# An antibody Fv against a Bacteroidales response regulatory domain

The starting design was an antibody Fv set against a helical face, and the nearby N-terminus, of a response regulatory domain-containing protein from Bacteroidales. All structures and binding effects described here were computed, not measured.

Target: MEPEKRPIILIAEDDESNYLLLFALLKRDYQIIHAHDGIEAIQLFKNFPPDAILMDIKMPHMDGLTAMQTIREIDHDIPIIVVSAYAYEQDKQTAYSCGCNAYIMKPVDAKKLTSTISLLLSIKEHHISIH

Starting design: VH: QVQLQESGAGLVKPSETLSLTCGVAGGSIRGHWWSWIRQPPGKGLEWIGEIDDSGSTDYNPSLKSRVTISVDTSKSQFSLKLSSVTAADTAVYYCARGGGGGGLSLAFAYWGQGTLVTVSS VL: DIQMTQSPSILSASVGDRVTITCRASQSGVGGPAWYQQKPGKAPTLVIYDADTLASGVPSRFSGTESGTEFTLTISSLQPDDFATYYCQQLFVDLITFGQGTKLEIK

Co-folded model of the target and the binder:
Amino acid sequence: MEPEKRPIILIAEDDESNYLLLFALLKRDYQIIHAHDGIEAIQLFKNFPPDAILMDIKMPHMDGLTAMQTIREIDHDIPIIVVSAYAYEQDKQTAYSCGCNAYIMKPVDAKKLTSTISLLLSIKEHHISIH
Amino acid sequence: QVQLQESGAGLVKPSETLSLTCGVAGGSIRGHWWSWIRQPPGKGLEWIGEIDDSGSTDYNPSLKSRVTISVDTSKSQFSLKLSSVTAADTAVYYCARGGGGGGLSLAFAYWGQGTLVTVSS
Amino acid sequence: DIQMTQSPSILSASVGDRVTITCRASQSGVGGPAWYQQKPGKAPTLVIYDADTLASGVPSRFSGTESGTEFTLTISSLQPDDFATYYCQQLFVDLITFGQGTKLEIK
């Protein structure tokens, strides 16, 4: 396989160490756009539409739940994966109600993250082809 | 199938610059990260650094001050320069591709044949 | 400094033996480790990636595990083609590191 373009992943993450870990994991298979808060995530989403979004919940200026709700008003189908330190079931249910497609707890399991991205991108391609 | 081939001078004098080129055939140089890895005779593997098709680089911190990796997408090549060499830099030098999808993102599935570079007076 | 320590450095075994090579990282890396086989005069070849996934064309007698910072490569029944040097590899943020190698020799 010879991909001329890697799929674009928007990572919304304010903590530099967390971002660098995600970038190191994903950079070889994906093009990465980095948002430092929810406001920047929305701006980058509008200007450089990604193929999927990794969204941290706790960020300055605008949290990930608010950003995700705003994005869902624009795009009901884009894959959004929440990556969060919060482990309680209520936090997961809240994220799903705001429009995420998957919820992954920190510390990130690399195999779970990469398989989740691949699966959600595959589903998105299928929906695009069908309609 | 992608194929990688190292080329360059096999003998370099101390204090001079080691210069190697990796040709990429059978696949696109775009959309991938490309690495240099070396192996001193009888010893293990050492990652030198990597570059993508946009020219972004990451270097091994222990070598960073002496390493330059560059890419020429029009020639389907990337290159290594290692300055101020000593006998400790004598090694087989490999080029390799990182990534490749399907969970291969953190591994090297494609390697060149390797080329021995000797640093000697 | 980040270190990957393989054990043993040299392993003597017979065809048919079950062998295990261990690699230990000095700290947590990013994602699962890889394992490479290298024969004299040849480039390394990928055996295992992502801790436990066989590379294309690798026989099912090879397997890998990961527990914390400890990784293993197991060959369940050695064949003549398996005598080689094996390297583990791990990604750390901004650094790719290999173990020092394990030479698997015929007894």

Numbering runs sequentially along each chain, without an antibody scheme. Heavy Trp33 lay against target Lys27 and Arg28 and hydrogen-bonded to the Lys27 backbone. Heavy Glu50 formed salt bridges with both, heavy Asp58 with Lys27, and heavy Asp52 with target Arg6. CDR-H3 met target Asp29 and Leu25, while heavy Ser28 reached target Glu2. The light chain covered target Leu20, Ala24 and Leu25 and placed two aspartates at target Lys111.

Each design was compared with its parent, the best design up to that point.

## CDR-H2 and CDR-L3

Heavy p.Glu50Asn put a shorter, neutral amide in place of the acid that paired with target Lys27 and Arg28. The predicted consequence was greatly weakened binding, and the parent was kept. The design could not be placed reliably on the target. Two neighbouring positive charges probably needed the charge and reach of glutamate.

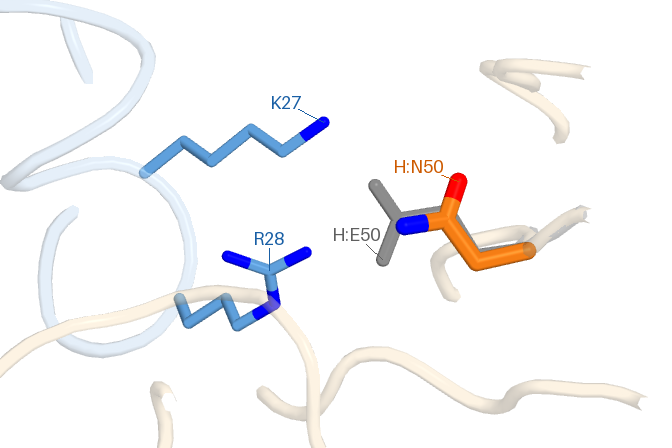
Heavy p.Glu50Asn is laid onto the parent's pose, with the old side chain in gray, the new one in orange, and target Lys27 and Arg28 in blue. The close-ups each come from a single predicted structure, whose polar contacts are dashed; the text follows the consensus of the predictions, so the two can differ.

Heavy p.Asp53Pro changed a CDR-H2 residue that only grazed target Arg6. It amounted to a large downgrade to predicted binding and was dropped. No dependable pose emerged. With so little direct contact to lose, the likelier cause was proline bending a loop flanked by acids that paired with the target.

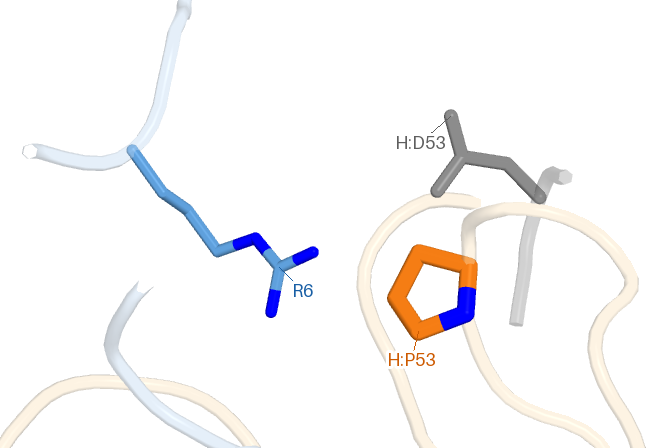
Heavy p.Asp53Pro is shown with target Arg6.

Light p.Leu91Trp enlarged the CDR-L3 side chain resting on target Ala24. With this edit, the modelled affinity fell steeply, so leucine stayed. The binder's position became uncertain, leaving no new contacts to read. An indole may have been too bulky to fit against the helix.

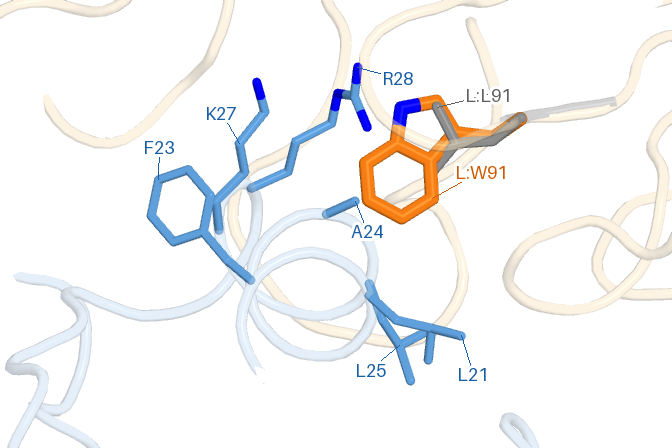
Light p.Leu91Trp is overlaid on the parent's pose, near target Leu21, Ala24, Leu25 and Arg28.

## CDR-H3 and its base

Heavy p.Leu106Pro replaced a leucine that lay against target Leu25. The computed consequence was roughly preserved binding, and the parent stood. Proline just brushed target Arg28, while heavy Gly100 and Ser105 gained contacts with Arg28, and Ser105 bonded to the target Leu25 backbone. These gains may have offset the losses, which included the heavy Asp52 salt bridge to target Arg6 and light Val93 packing against target Leu20.

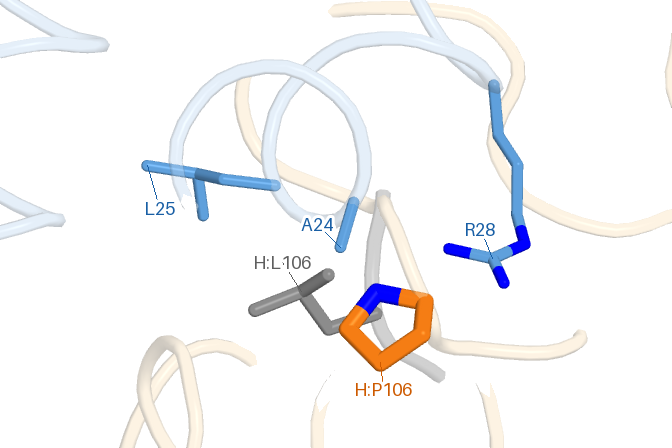
Heavy p.Leu106Pro is shown with target Ala24, Leu25 and Arg28.

Heavy p.Gly100Thr added a side chain where the glycine backbone had hydrogen-bonded to target Asp29. Think of it as a large upgrade to predicted binding: this design became the parent. Threonine bonded to target Glu2 instead, light Asp50 gained a salt bridge to target Lys111, and heavy Asp52 lost its bridge to target Arg6. The new contacts may have helped, but so may simply removing a glycine from a very flexible run of six.

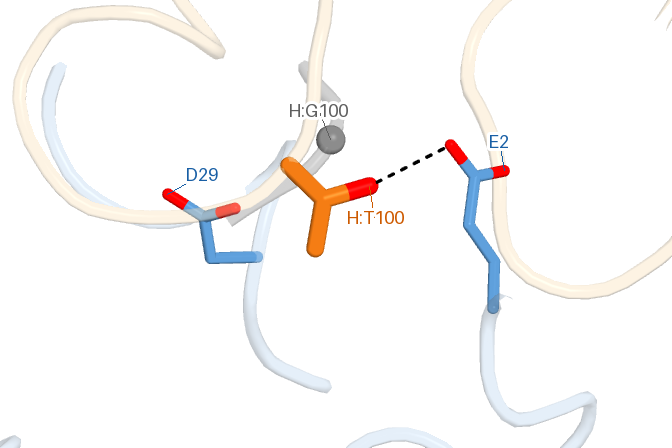
Heavy p.Gly100Thr is shown with target Glu2 and Asp29.

Heavy p.Gly102Pro changed another glycine in that run, one in faint contact with target Asp29. With proline there, the predicted affinity rose, and the edit was carried forward. The ring settled against target Thr114. It probably supplied a compact packing surface while holding the loop in a suitable shape, leaving less freedom to be lost on binding.

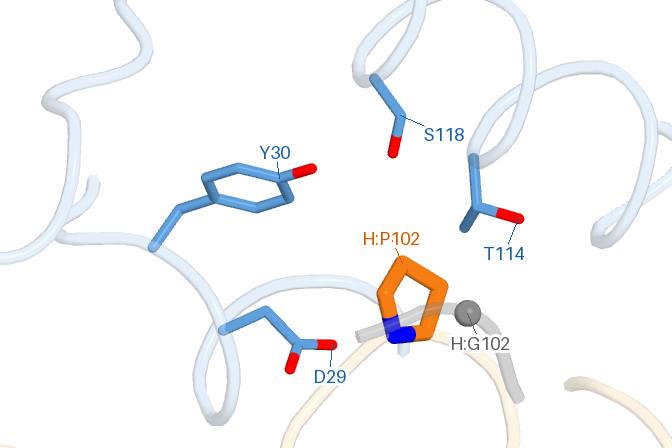
Heavy p.Gly102Pro is shown with target Asp29, Tyr30, Thr114 and Ser118.

Heavy p.Ala109Leu enlarged a residue at the base of CDR-H3 that had no lasting contact with the target. The consequence was strengthened binding in the model, and the design became the new parent. Leucine made no steady contact either, although the heavy Gly31 backbone gained a hydrogen bond to target Arg6. The benefit was presumably indirect, perhaps through fuller packing beneath the heavy-chain loops.

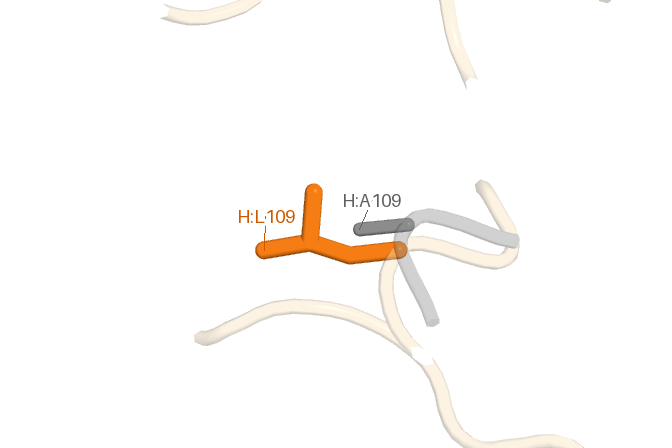
Heavy p.Ala109Leu is shown with no target residue near enough to draw.

Heavy p.Ser105Arg put a long, positive side chain where serine hydrogen-bonded to target Asp29. This was a severe downgrade to computed binding and was not kept. Arginine formed a salt bridge with Asp29 and also engaged target Leu25, Arg28 and Thr114, while heavy His32 and Asp52 gained contacts with target Glu2 and Arg6, respectively. However, the heavy Gly101 backbone lost its bond to Asp29. Making room for arginine may have disturbed the loop at a cost the added contacts could not repay.

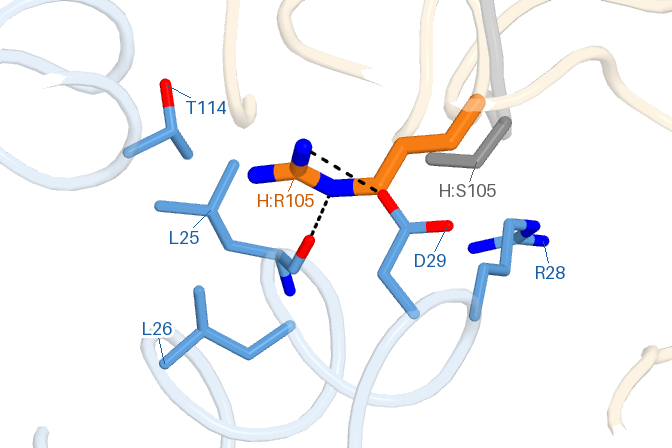
Heavy p.Ser105Arg is shown with target Leu25, Arg28, Asp29 and Thr114.

Heavy p.Tyr110Phe removed the hydroxyl from a ring that made no persistent target contact. With this edit, the expected affinity stayed about where it was, and the parent was retained. Phenylalanine also stayed off the target, and the hydroxyl appeared to matter little.

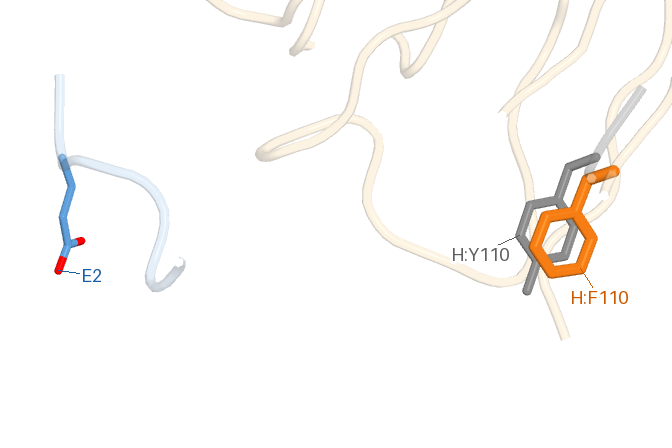
Heavy p.Tyr110Phe is shown with target Glu2.

Heavy p.Ser105Asn exchanged the hydroxyl bonded to target Asp29 for a somewhat larger amide. The predicted consequence was much weaker binding, so serine remained. Asparagine still bonded to Asp29 and pressed against it, and heavy Leu106 gained packing with target Leu25. Heavy Gly31 lost its bond to target Arg6, though, and light Val30 came away from target Ala24. Together with the arginine result, this suggested that the site needed a small side chain as well as a hydrogen bond.

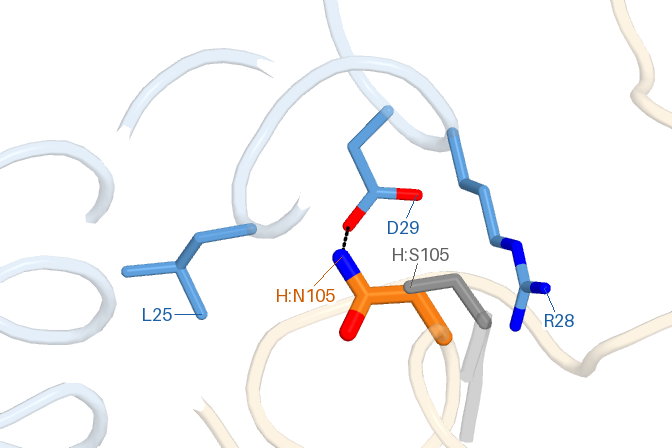
Heavy p.Ser105Asn is shown with target Leu25, Arg28 and Asp29.

Heavy p.Pro102Lys swapped the ring lying on target Thr114 for a flexible, positive chain. Think of it as a major downgrade to modelled binding, which left the parent in place. The complex had no trustworthy pose. Losing proline's backbone restraint and compact fit was a plausible cause.

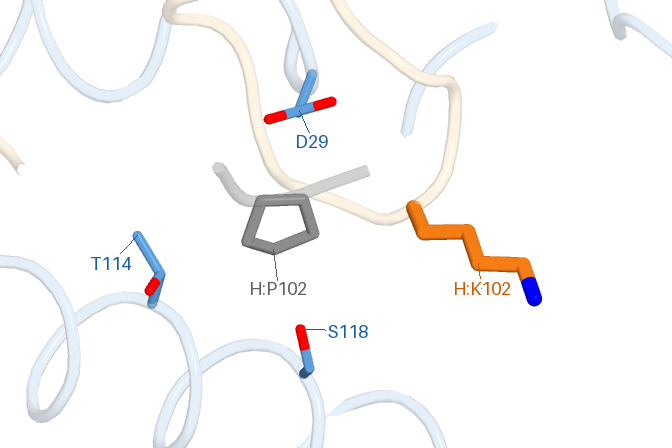
Heavy p.Pro102Lys is laid onto the parent's pose, with target Asp29, Thr114 and Ser118.

Heavy p.Thr100Glu placed an acid where threonine, in this parent, only skimmed target Asp29. With glutamate, the predicted affinity hardly moved, and threonine was kept. The new side chain made the same marginal contact. That two such different residues served alike suggested that the earlier gain owed more to replacing glycine than to a particular hydrogen bond.

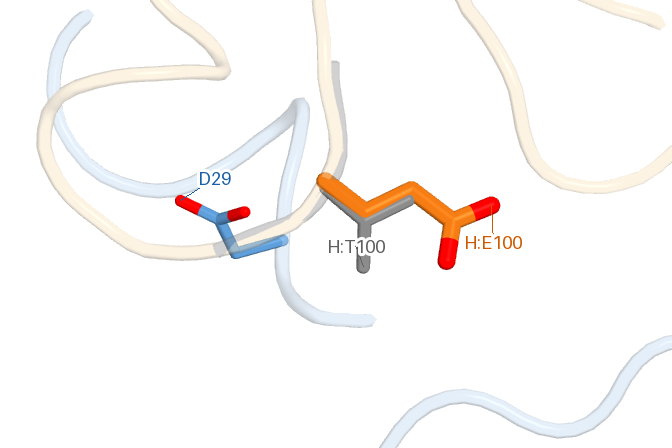
Heavy p.Thr100Glu is shown with target Asp29.

## Beside the target's N-terminus

Heavy p.Ser28Pro altered a CDR-H1 residue that now lightly touched target Glu4. The modelled consequence was essentially preserved binding, and the edit was not carried forward. Proline made fuller contact with Glu4, but packing against this loop at the rim of the site seemed to be worth little.

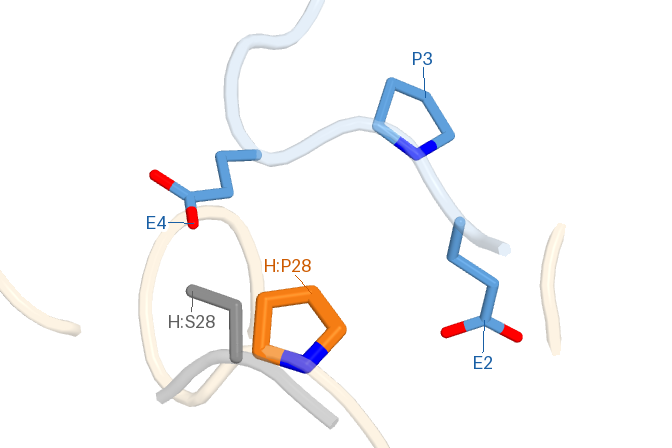
Heavy p.Ser28Pro is shown with target Glu2, Pro3 and Glu4.

Heavy p.Tyr110Trp put a larger ring in place of the tyrosine that lacked any steady hold on the target. It was a neutral edit for predicted binding, and the parent stood. Tryptophan found no lasting contact either. All three aromatic residues fared similarly, probably because this position lay outside the contact surface.

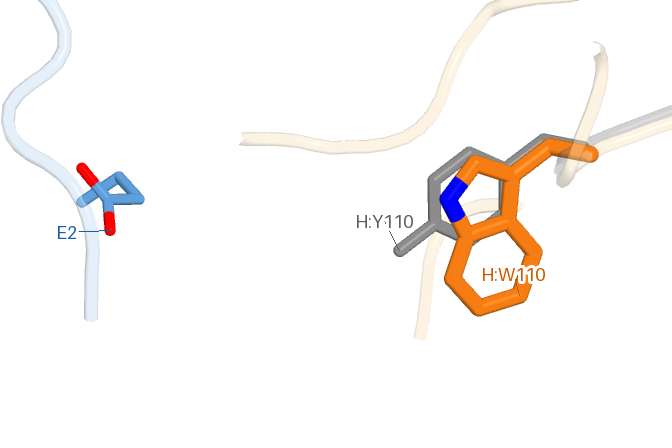
Heavy p.Tyr110Trp is shown with target Glu2.

## The helix around target Thr114

Light p.Asp50Tyr introduced an aromatic ring into CDR-L2, where aspartate leaned on target Lys111. With this edit, the computed affinity remained about level, so aspartate stayed. Tyrosine lay against target Ala110 and Lys111 and hydrogen-bonded to the Ala110 backbone and to target Thr114. Heavy Leu106 also gained packing with target Leu25. The extra contacts may only have made up for removing a negative charge beside the lysine.

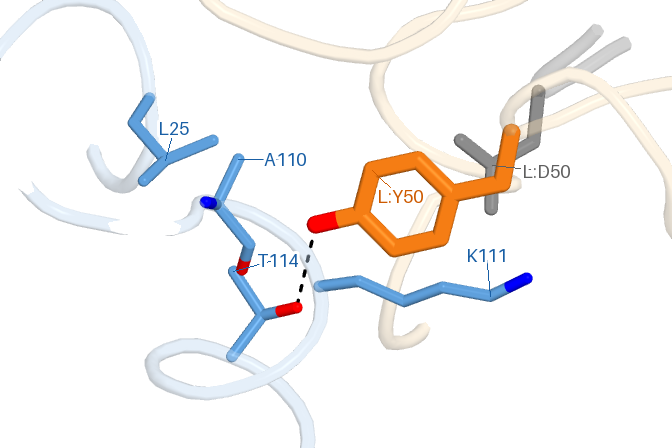
Light p.Asp50Tyr is shown with target Leu25, Ala110, Lys111 and Thr114.

Heavy p.Pro102Asn substituted a short, polar amide for the proline resting on target Thr114. The predicted consequence was sharply weakened binding, and proline was retained. Asparagine held no stable target contact, and light Val30 lost its packing against target Ala24. As with lysine, the likely explanation was that it could neither restrain the loop nor fit the helix as proline had.

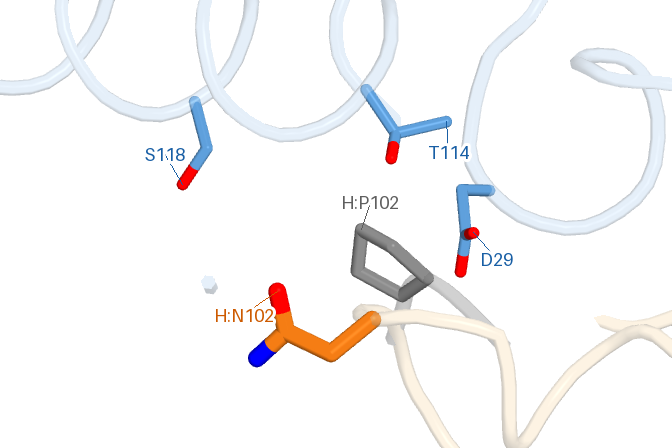
Heavy p.Pro102Asn is shown with target Asp29, Thr114 and Ser118.

## The whole interface

The best design overall carried heavy p.Gly100Thr/p.Gly102Pro/p.Ala109Leu with an unchanged light chain. It was predicted to bind far better than the start, and its interface was modelled with confidence.

Final design: VH: QVQLQESGAGLVKPSETLSLTCGVAGGSIRGHWWSWIRQPPGKGLEWIGEIDDSGSTDYNPSLKSRVTISVDTSKSQFSLKLSSVTAADTAVYYCARGGTGPGLSLAFLYWGQGTLVTVSS VL: DIQMTQSPSILSASVGDRVTITCRASQSGVGGPAWYQQKPGKAPTLVIYDADTLASGVPSRFSGTESGTEFTLTISSLQPDDFATYYCQQLFVDLITFGQGTKLEIK

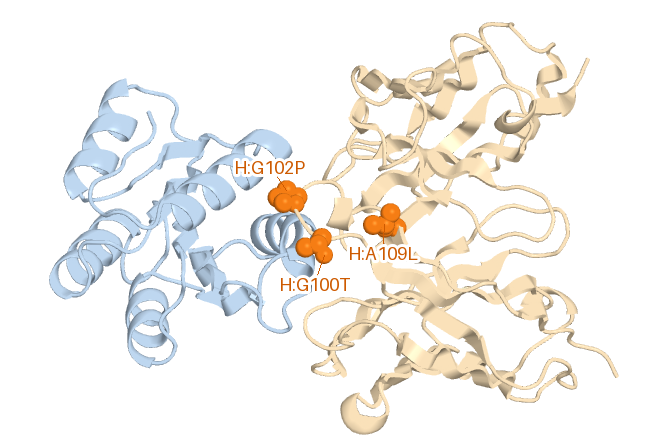
The final complex is shown with the target in pale blue, the binder in pale orange, and the side chains that differ from the start as orange spheres.

The predictions favored a binder that met target Lys27 and Arg28 with acids and an aromatic ring: heavy Glu50, Asp58 and Trp33, of which only Glu50 was varied. In the best model, the aliphatic light Val30 and Val93 covered target Leu20, Leu21, Ala24 and Leu25, while light Asp50 and Asp52 met target Lys111.

In CDR-H3, the predictions favored proline at heavy 102 against target Thr114, and a small serine at heavy 105 sharing target Asp29 with the heavy Gly101 backbone. They also preferred threonine or glutamate to glycine at heavy 100, and leucine to alanine at heavy 109, probably for the sake of loop shape. Heavy 28, 106 and 110 and light 50 tolerated the replacements tried, without a clear gain.

The edits to avoid, by these predictions, were losing the acid at heavy 50, placing proline at heavy 53 or tryptophan at light 91, enlarging heavy Ser105, and giving up heavy Pro102. Added contacts alone were a poor guide to predicted binding.